Designing an antibody Fv against bacterial NrdH-redoxin

Target, NrdH-redoxin: MTDKVVVYTSPSCSWCRKLKSYLKAANVSFKEVDVSKDPSKAEELYRKSGQMGVPVTLVGSNVIVGFDKQKIDSLLGIH

Starting Fv: VH: EVQLVESGGGLVQPGGSLRLSCAASGLTFSSYFMRWVRQAPGKGLEWVSLIRPSGKTHYADSVKGRFIISRHNSKNILYLQMNSLRAEDTAVYFCARVPFSNPGDVWGQGTAVTVSA VL: DIQLTQSPSFLSASVGDRVTITCRASQGIDNSLAWYQQKPGRAPKLLIYAANMPISGVPSRFSGSGSGTVFTLTISSLQPEDFATYYCQQYKRLPFTFGQGTKLEIK

Folding the sequences together gives this model.
């Protein structure tokens, strides 16, 4: 696994909490970007993903919108 | 609970001005793309204006130069200053928080603007 | 600007029917496409984002598909409460235009 995993989140996002818990249980390292901390992070999310909302997971050039378990498992080799 | 409430609509003569307000509870604006969308009687939805988290603003060509979107982050109020109003601006105006994602958009109930002599 | 054309503009169907609404974009928009439901006198309600991702609480009979320039919204088994006007919206490029709408009447 050579690609960096980045997860865009916010504190009010229940699906973000579920996603983070899932990745932690699967021993997946990831960088968390909290889009609520400053406007530049929300702009970064849109620039990199085409999405204005969270959660969004970047795996290399792949963009995973929402808690899409099948896509997450496939790209990260979980199970 | 997140709620948006628009106000400031009414009847106005052509060439007049109105300022619409959109008050939020249960959220802050600074991290969100916020927008105004209008709907003329019996017609479809029309995007009007957007303010980005950076503060950069965008407008539909039909309102550019006449309408000004702004926000007061500490008060959680979004504004739409509408100047040089015309009959074709007659519509219900909705404010909305964007994200296009879970847990979904938040929309206000709309405020009606009628531009008539 | 990116124009979105919905077809059909008007649709009449019976409870239990499978209904498909198409949205065509004048330029490629990847998956930056949302579907809304609007009932008379109400604000629009987001159903689908990123072309095929349902919002939490949206009934499973609603699904979206497509990418690039052609997108569909499908209601697999139409219910009486689905009587509404449906709009697509693109958010790839400003201005974030809407389709003209599809009014769904239930017989």
């Amino acid at each position: 696994m050579t690609d960096k995993v980045v997860v865009y989140t916010s504190p009010s996002c229940s699906w973000c909490r579920k996603l983070k818990s899932y990745l932690k249980a699967a021993n997946v390292s990831f960088k968390e970007v909290d889009v609520s901390k400053d406007p530049s992070k929300a702009e970064e999310l849109y620039r990199k993903s085409g999405q204005m909302g969270v959660p969004v997971t970047l795996v290399g050039s792949n963009v995973i919108v929402g808690f899409d378990k099948q896509k997450i498992d496939s790209l990260l080799g979980i199970h | 609970e997140v709620q948006l409430v628009e106000s400031g609509g009414g009847l106005v003569q052509p060439g007049g001005s109105l300022r619409l307000s959109c008050a939020a509870s249960g959220l802050t604006f600074s991290s969100y793309f916020m927008r105004w969308v209008r709907q003329a009687p019996g017609k479809g939805l029309e995007w009007v204006s957007l303010i980005r988290p950076s503060g950069k603003t965008h407008y539909a060509d039909s309102v550019k130069g006449r309408f000004i979107i702004s926000r007061h982050n500490s008060k959680n109020i979004l504004y739409l200053q509408m100047n040089s109003l015309r009959a074709e601006d007659t519509a219900v105006y909705f404010c909305a928080r964007v994200p296009f994602s879970n847990p979904g958009d938040v929309w206000g109930q709309g405020t009606a603007v009628t531009v008539s002599a | 600007d990116i124009q979105l054309t919905q077809s059909p503009s008007f649709l009449s169907a019976s409870v239990g029917d499978r209904v498909t609404i198409t949205c065509r974009a004048s330029q490629g928009i990847d998956n930056s496409l949302a579907w809304y439901q609007q009932k008379p006198g109400r604000a629009p309600k987001l159903l689908i984002y990123a072309a095929n991702m349902p919002i939490s609480g949206v009934p499973s009979r609603f699904s979206g598909s497509g990418s690039g320039t052609v997108f569909t919204l499908t209601i697999s088994s139409l219910q009486p409460e689905d009587f509404a006007t449906y709009y697509c919206q693109q958010y790839k490029r400003l201005p974030f235009t809407f389709g003209q709408g599809t009014k769904l009447e239930i017989k």

The site was mostly loops. It took in the target's Ser10 to Trp15 segment, the stretch from Val35 into a helix bearing Glu43 and Tyr46, the Gly50 to Pro55 loop, and Val65 to Phe67.

Binder residues are marked HC (heavy chain) or LC (light chain), and unmarked residues belong to the target. Numbering runs sequentially along each chain. Every structure and binding verdict here came from computation, and none from measurement.

1. The first candidate made HC Pro53Lys/Val98Arg in the starting design. HC Pro53, in CDR-H2, had rested against target Pro39, Ala42 and Glu43, and HC Val98, in CDR-H3, against Met52. With these changes, predicted binding went down sharply, and both were dropped. No reliable binding geometry emerged. Long, charged side chains may have been hard to fit where compact nonpolar ones had sat, but neither change could be blamed alone.

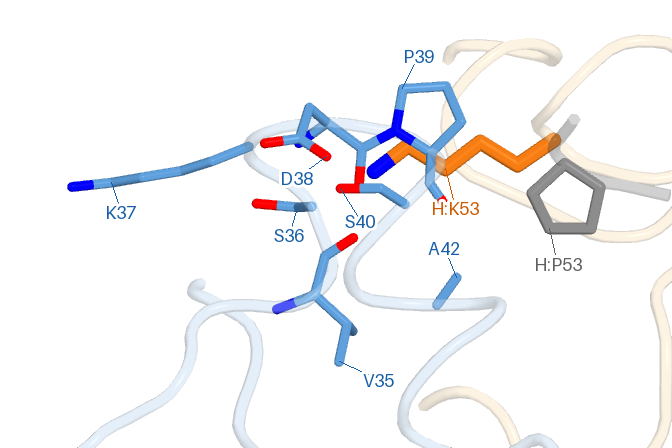
HC Pro53Lys overlaid on the earlier pose near target Asp38, Pro39 and Ala42, with the old side chain gray, the new one orange and target residues blue. Only one of the repeated predictions is pictured each time, with dashes for its possible hydrogen bonds; a bond that most other predictions lack is treated as absent in the text.

2. HC Phe33Tyr added a hydroxyl to a CDR-H1 ring that lay against target Tyr46 and Met52. By the prediction, it left the Fv binding less tightly, so the starting design remained the current lead. The tyrosine kept both contacts and reached Ala42. Other contacts appeared elsewhere, while LC Tyr91 lost its hydrogen bonds to Tyr46 and Gln51. Burying a hydroxyl may have carried a cost, though these mixed shifts gave no clear explanation.

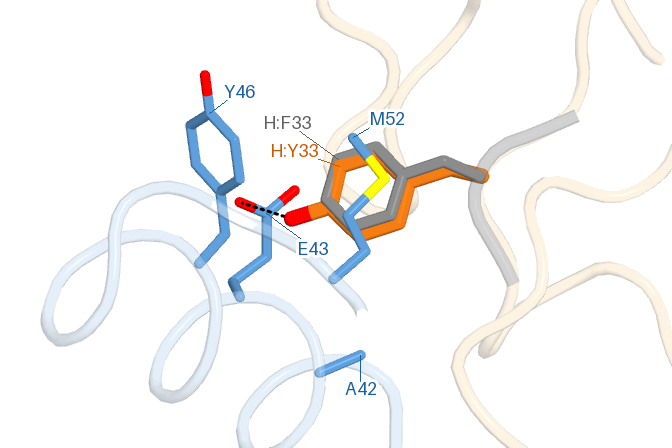
HC Phe33Tyr beside target Ala42, Glu43, Tyr46 and Met52.

3. Next came LC Ala50Arg, in CDR-L2, where alanine had only grazed target Gln51 and Val65. The result was modelled as a far looser binder than the current lead and was set aside. It could not be placed on the target with confidence. Possibly the alanine occupied a space too tight for arginine, since light contact need not mean spare room.

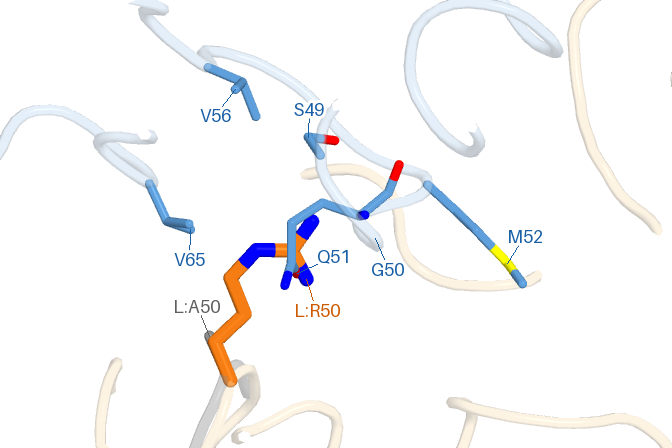
LC Ala50Arg overlaid on the earlier pose, near target Gln51, Met52 and Val65.

4. This candidate combined HC Phe100Leu/LC Pro54Leu. HC Phe100, in CDR-H3, had leaned on target Met52, while LC Pro54, in CDR-L2, had no lasting contact. The computed call was that binding was up, and the pair became the current lead. HC Leu100 still met Met52 and added a backbone-to-backbone hydrogen bond with Val54, and the LC Leu54 backbone bonded to Trp15. Elsewhere, LC Tyr49 reached Trp15, HC Arg52 reached Tyr46, and LC Asn31 bonded to the Val65 backbone. Both loops may have settled closer, but the credit could not be divided. LC Tyr91 lost the same hydrogen bonds as in candidate 2, suggesting they were dispensable.

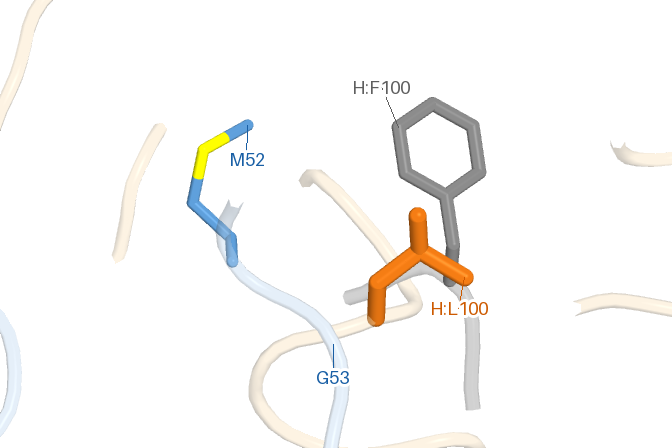
HC Phe100Leu near target Met52 and Gly53, with the old binder overlaid on the new pose.

5. LC Asn31Lys replaced the CDR-L1 asparagine that touched target Val65 and hydrogen-bonded to its backbone. With lysine there, predicted binding went down, and asparagine was kept. The lysine formed a salt bridge with Asp68 instead, and LC Met53 slipped off Pro55. A salt bridge on a long, mobile side chain was probably a poor trade for a short, well-placed hydrogen bond.

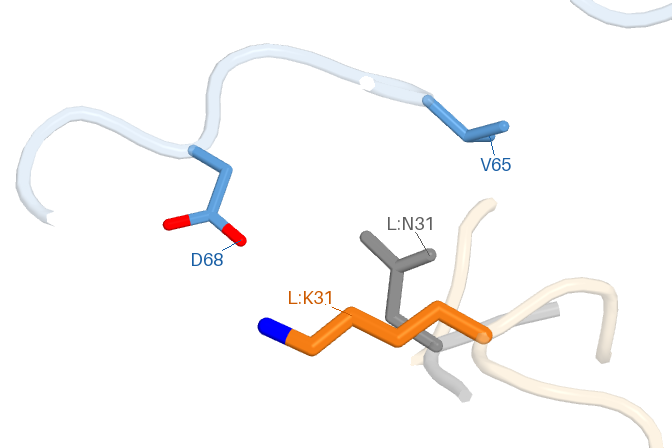
LC Asn31Lys with target Val65 and Asp68.

6. LC Leu54Val shortened a residue that met target Trp15 through a backbone hydrogen bond. The Fv was expected to bind about as tightly, and the current lead kept leucine. Valine made the same bond, which fitted the idea that the main chain did the work here.

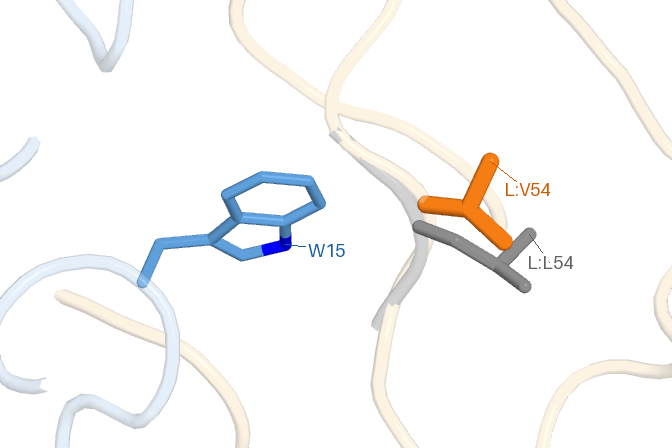
LC Leu54Val next to target Trp15.

7. LC Leu54Phe put an aromatic ring at that same position, where the leucine backbone bonded to target Trp15. This candidate was predicted to be a looser binder than the current lead and was not kept. The hydrogen bond survived, and the phenylalanine even added packing against Trp15, so the contacts did not explain the drop. Perhaps the loop accommodated leucine or valine more easily than a bulky ring.

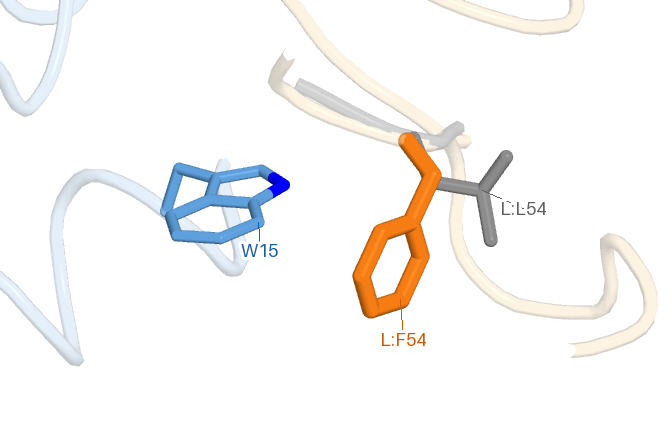
LC Leu54Phe next to target Trp15.

8. LC Tyr91Asp exchanged a CDR-L3 ring lying against target Gln51 for a short acid. The prediction had binding down, so tyrosine stayed. Aspartate only skimmed Gly50 and Gln51. It likely gave up useful packing while placing a charge beside a loop with no positive side chain to answer it.

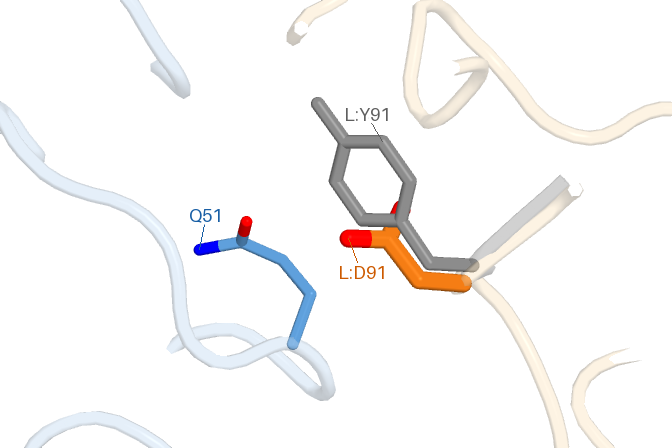
LC Tyr91Asp with target Gln51.

9. LC Phe96Leu, also in CDR-L3, altered one of the side chains surrounding target Met52. With this change, modelled binding stayed roughly put, and the current lead was unchanged. Leucine still touched Met52, and HC Leu50 joined it there. Nonpolar cover for the methionine apparently mattered more than an aromatic ring.

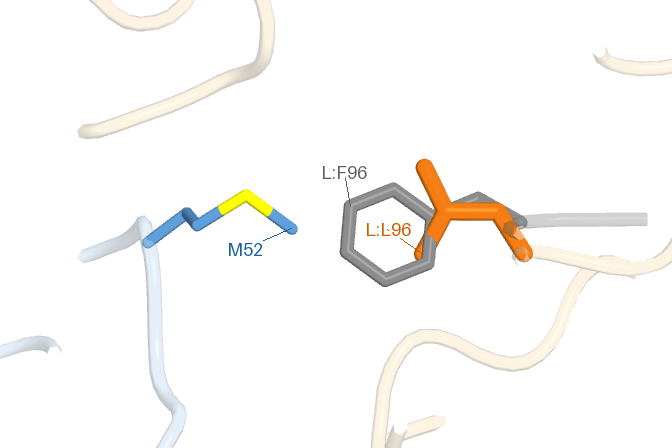
LC Phe96Leu with target Met52.

10. LC Met53Phe changed a CDR-L2 residue nestled among target Trp15, Pro55, Gly66 and Phe67. It was predicted to leave the Fv binding far less tightly, and was discarded. The ring kept all those neighbors except Pro55, and HC Leu100 lost its backbone bond to Val54. These were modest shifts for so large a drop. Flexible methionine may have followed this uneven surface in a way that a rigid ring could not.

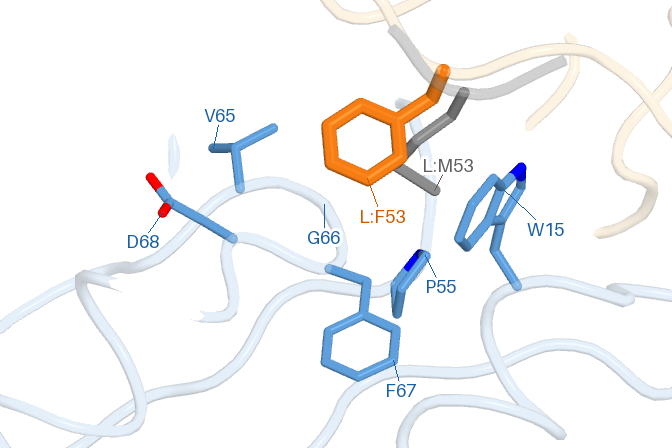
LC Met53Phe among target Trp15, Pro55, Gly66 and Phe67.

11. The next change was HC Asn102Leu, in CDR-H3, where asparagine had brushed target Ser10 and Ser12. It gave a looser predicted binder than the current lead and was not carried forward. Leucine made only glancing contact with Ser10 and Pro11, and LC Met53 lost touch with Pro55. A greasy side chain probably had little to gain beside this serine-rich segment.

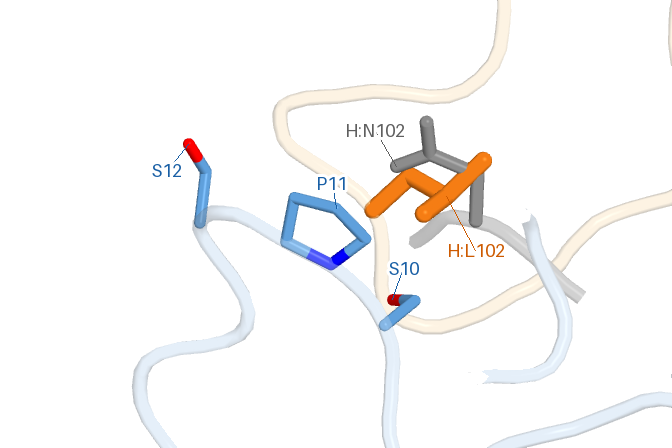
HC Asn102Leu near target Ser10, Pro11 and Ser12.

12. LC Ser32Thr added a methyl group to a CDR-L1 residue at the fringe of target Gln51. Computed binding was up, and this became the current lead. Threonine still hardly reached Gln51. HC Ser101 gained packing against Val54, while the HC Leu100 bond to Val54 and the LC Met53 contact with Pro55 disappeared. Candidate 10 had shown those same losses, so they were evidently not decisive alone. The contacts left the gain unexplained, though a branched side chain might have steadied the loop.

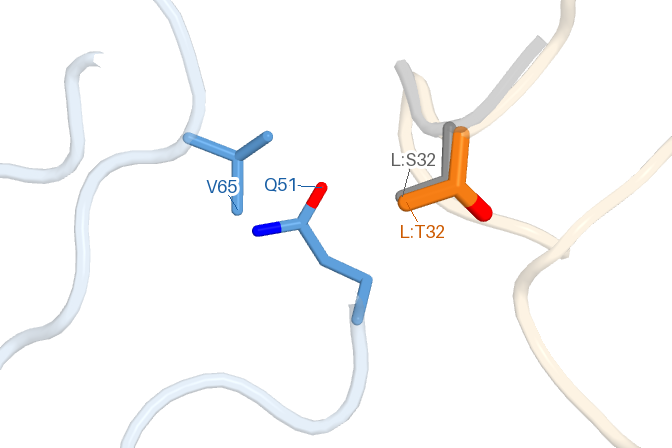
LC Ser32Thr near target Gln51 and Val65.

13. HC Asn102Asp placed a charge where the current lead's asparagine just grazed target Ser12. With aspartate there, predicted binding went up, and the change was carried forward. HC Asp102 hydrogen-bonded to Ser14 and lay against Trp15, and the HC Leu100 backbone bond to Val54 returned. A carboxylate is a strong hydrogen-bond acceptor and is often favorable near the start of a helix, where Ser14 sat. That could explain why it outdid both the similarly shaped asparagine and the nonpolar leucine.

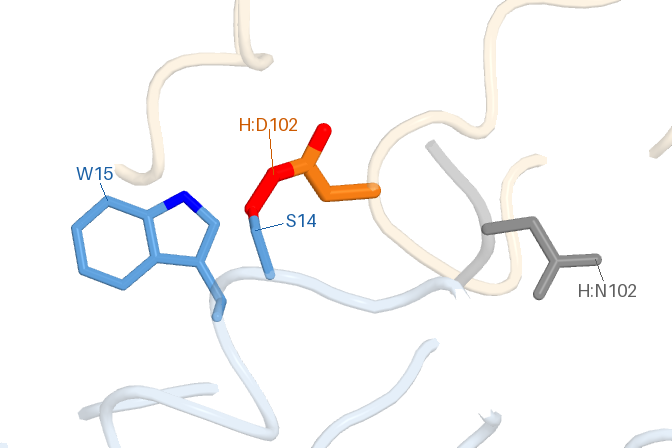
HC Asn102Asp with target Ser14 and Trp15, the old binder overlaid on the new pose.

14. HC Ser101Asp introduced another acid next door, replacing a serine that hydrogen-bonded to target Ser10 and touched Cys13. By the prediction, the Fv bound about as tightly, and serine was retained. Aspartate kept both contacts and added a hydrogen bond to Ser12. The cost of stripping water from the charge may have cancelled that gain.

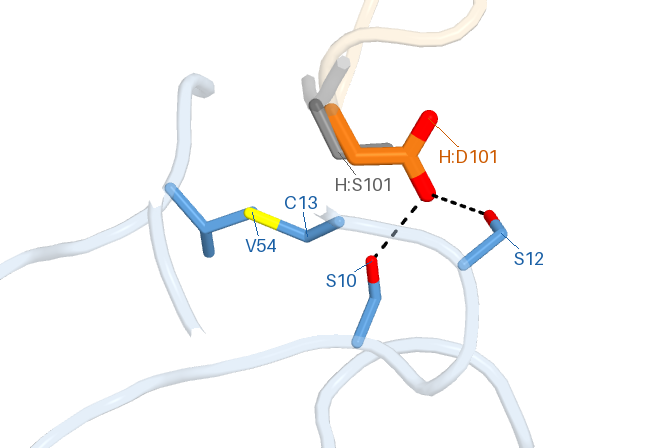
HC Ser101Asp among target Ser10, Ser12, Cys13 and Val54.

15. LC Asn31Lys/Thr32Ser changed neighboring CDR-L1 positions. LC Asn31 had touched target Val65 and bonded to its backbone, and LC Thr32 by now rested against Gln51. The candidate was modelled as a far looser binder than the current lead and was rejected. Lysine only skimmed Val65 and Asp68, with no salt bridge this time, and serine scarcely reached Gln51, although LC Met53 regained Pro55. Given candidates 5 and 12, both changes probably contributed.

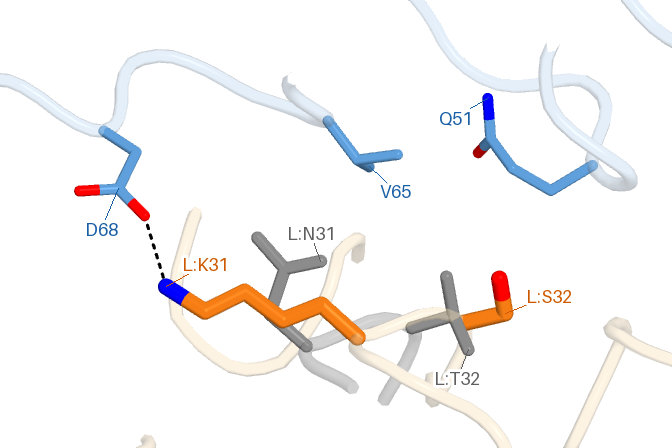
LC Asn31Lys/Thr32Ser near target Gln51, Val65 and Asp68.

The best design overall was candidate 13, which carried HC Phe100Leu/Asn102Asp and LC Ser32Thr/Pro54Leu. Its predicted binding was far better than that of the starting Fv, and its interface was modelled with confidence.

Final Fv: VH: EVQLVESGGGLVQPGGSLRLSCAASGLTFSSYFMRWVRQAPGKGLEWVSLIRPSGKTHYADSVKGRFIISRHNSKNILYLQMNSLRAEDTAVYFCARVPLSDPGDVWGQGTAVTVSA VL: DIQLTQSPSFLSASVGDRVTITCRASQGIDNTLAWYQQKPGRAPKLLIYAANMLISGVPSRFSGSGSGTVFTLTISSLQPEDFATYYCQQYKRLPFTFGQGTKLEIK

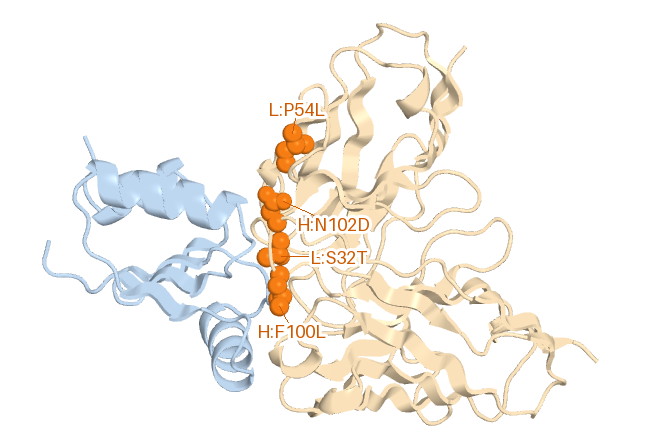
The whole final complex, with the target pale blue, the binder pale orange and side chains that differ from the start as orange spheres.

The predictions favored a nonpolar collar around target Met52, built from HC Phe33, HC Val98, HC Leu100 and phenylalanine or leucine at LC 96. On one side, HC Pro53 lay against the helix while HC Arg52 and HC Ser54 held Glu43, although those last two were never varied. On the other, LC Tyr49 and a flexible LC Met53 covered Trp15, with leucine or valine at LC 54 supplying a backbone hydrogen bond.

Around that packing, they favored short polar side chains: aspartate at HC 102 for Ser14, serine or aspartate at HC 101 for Ser10, and asparagine at LC 31 for the Val65 backbone. Gln51 was best served by threonine at LC 32 and tyrosine at LC 91. They disfavored long positive residues at LC 31, at LC 50, or at HC 53 and HC 98 together, as well as phenylalanine at LC 53 or LC 54, tyrosine at HC 33, aspartate at LC 91 and leucine at HC 102.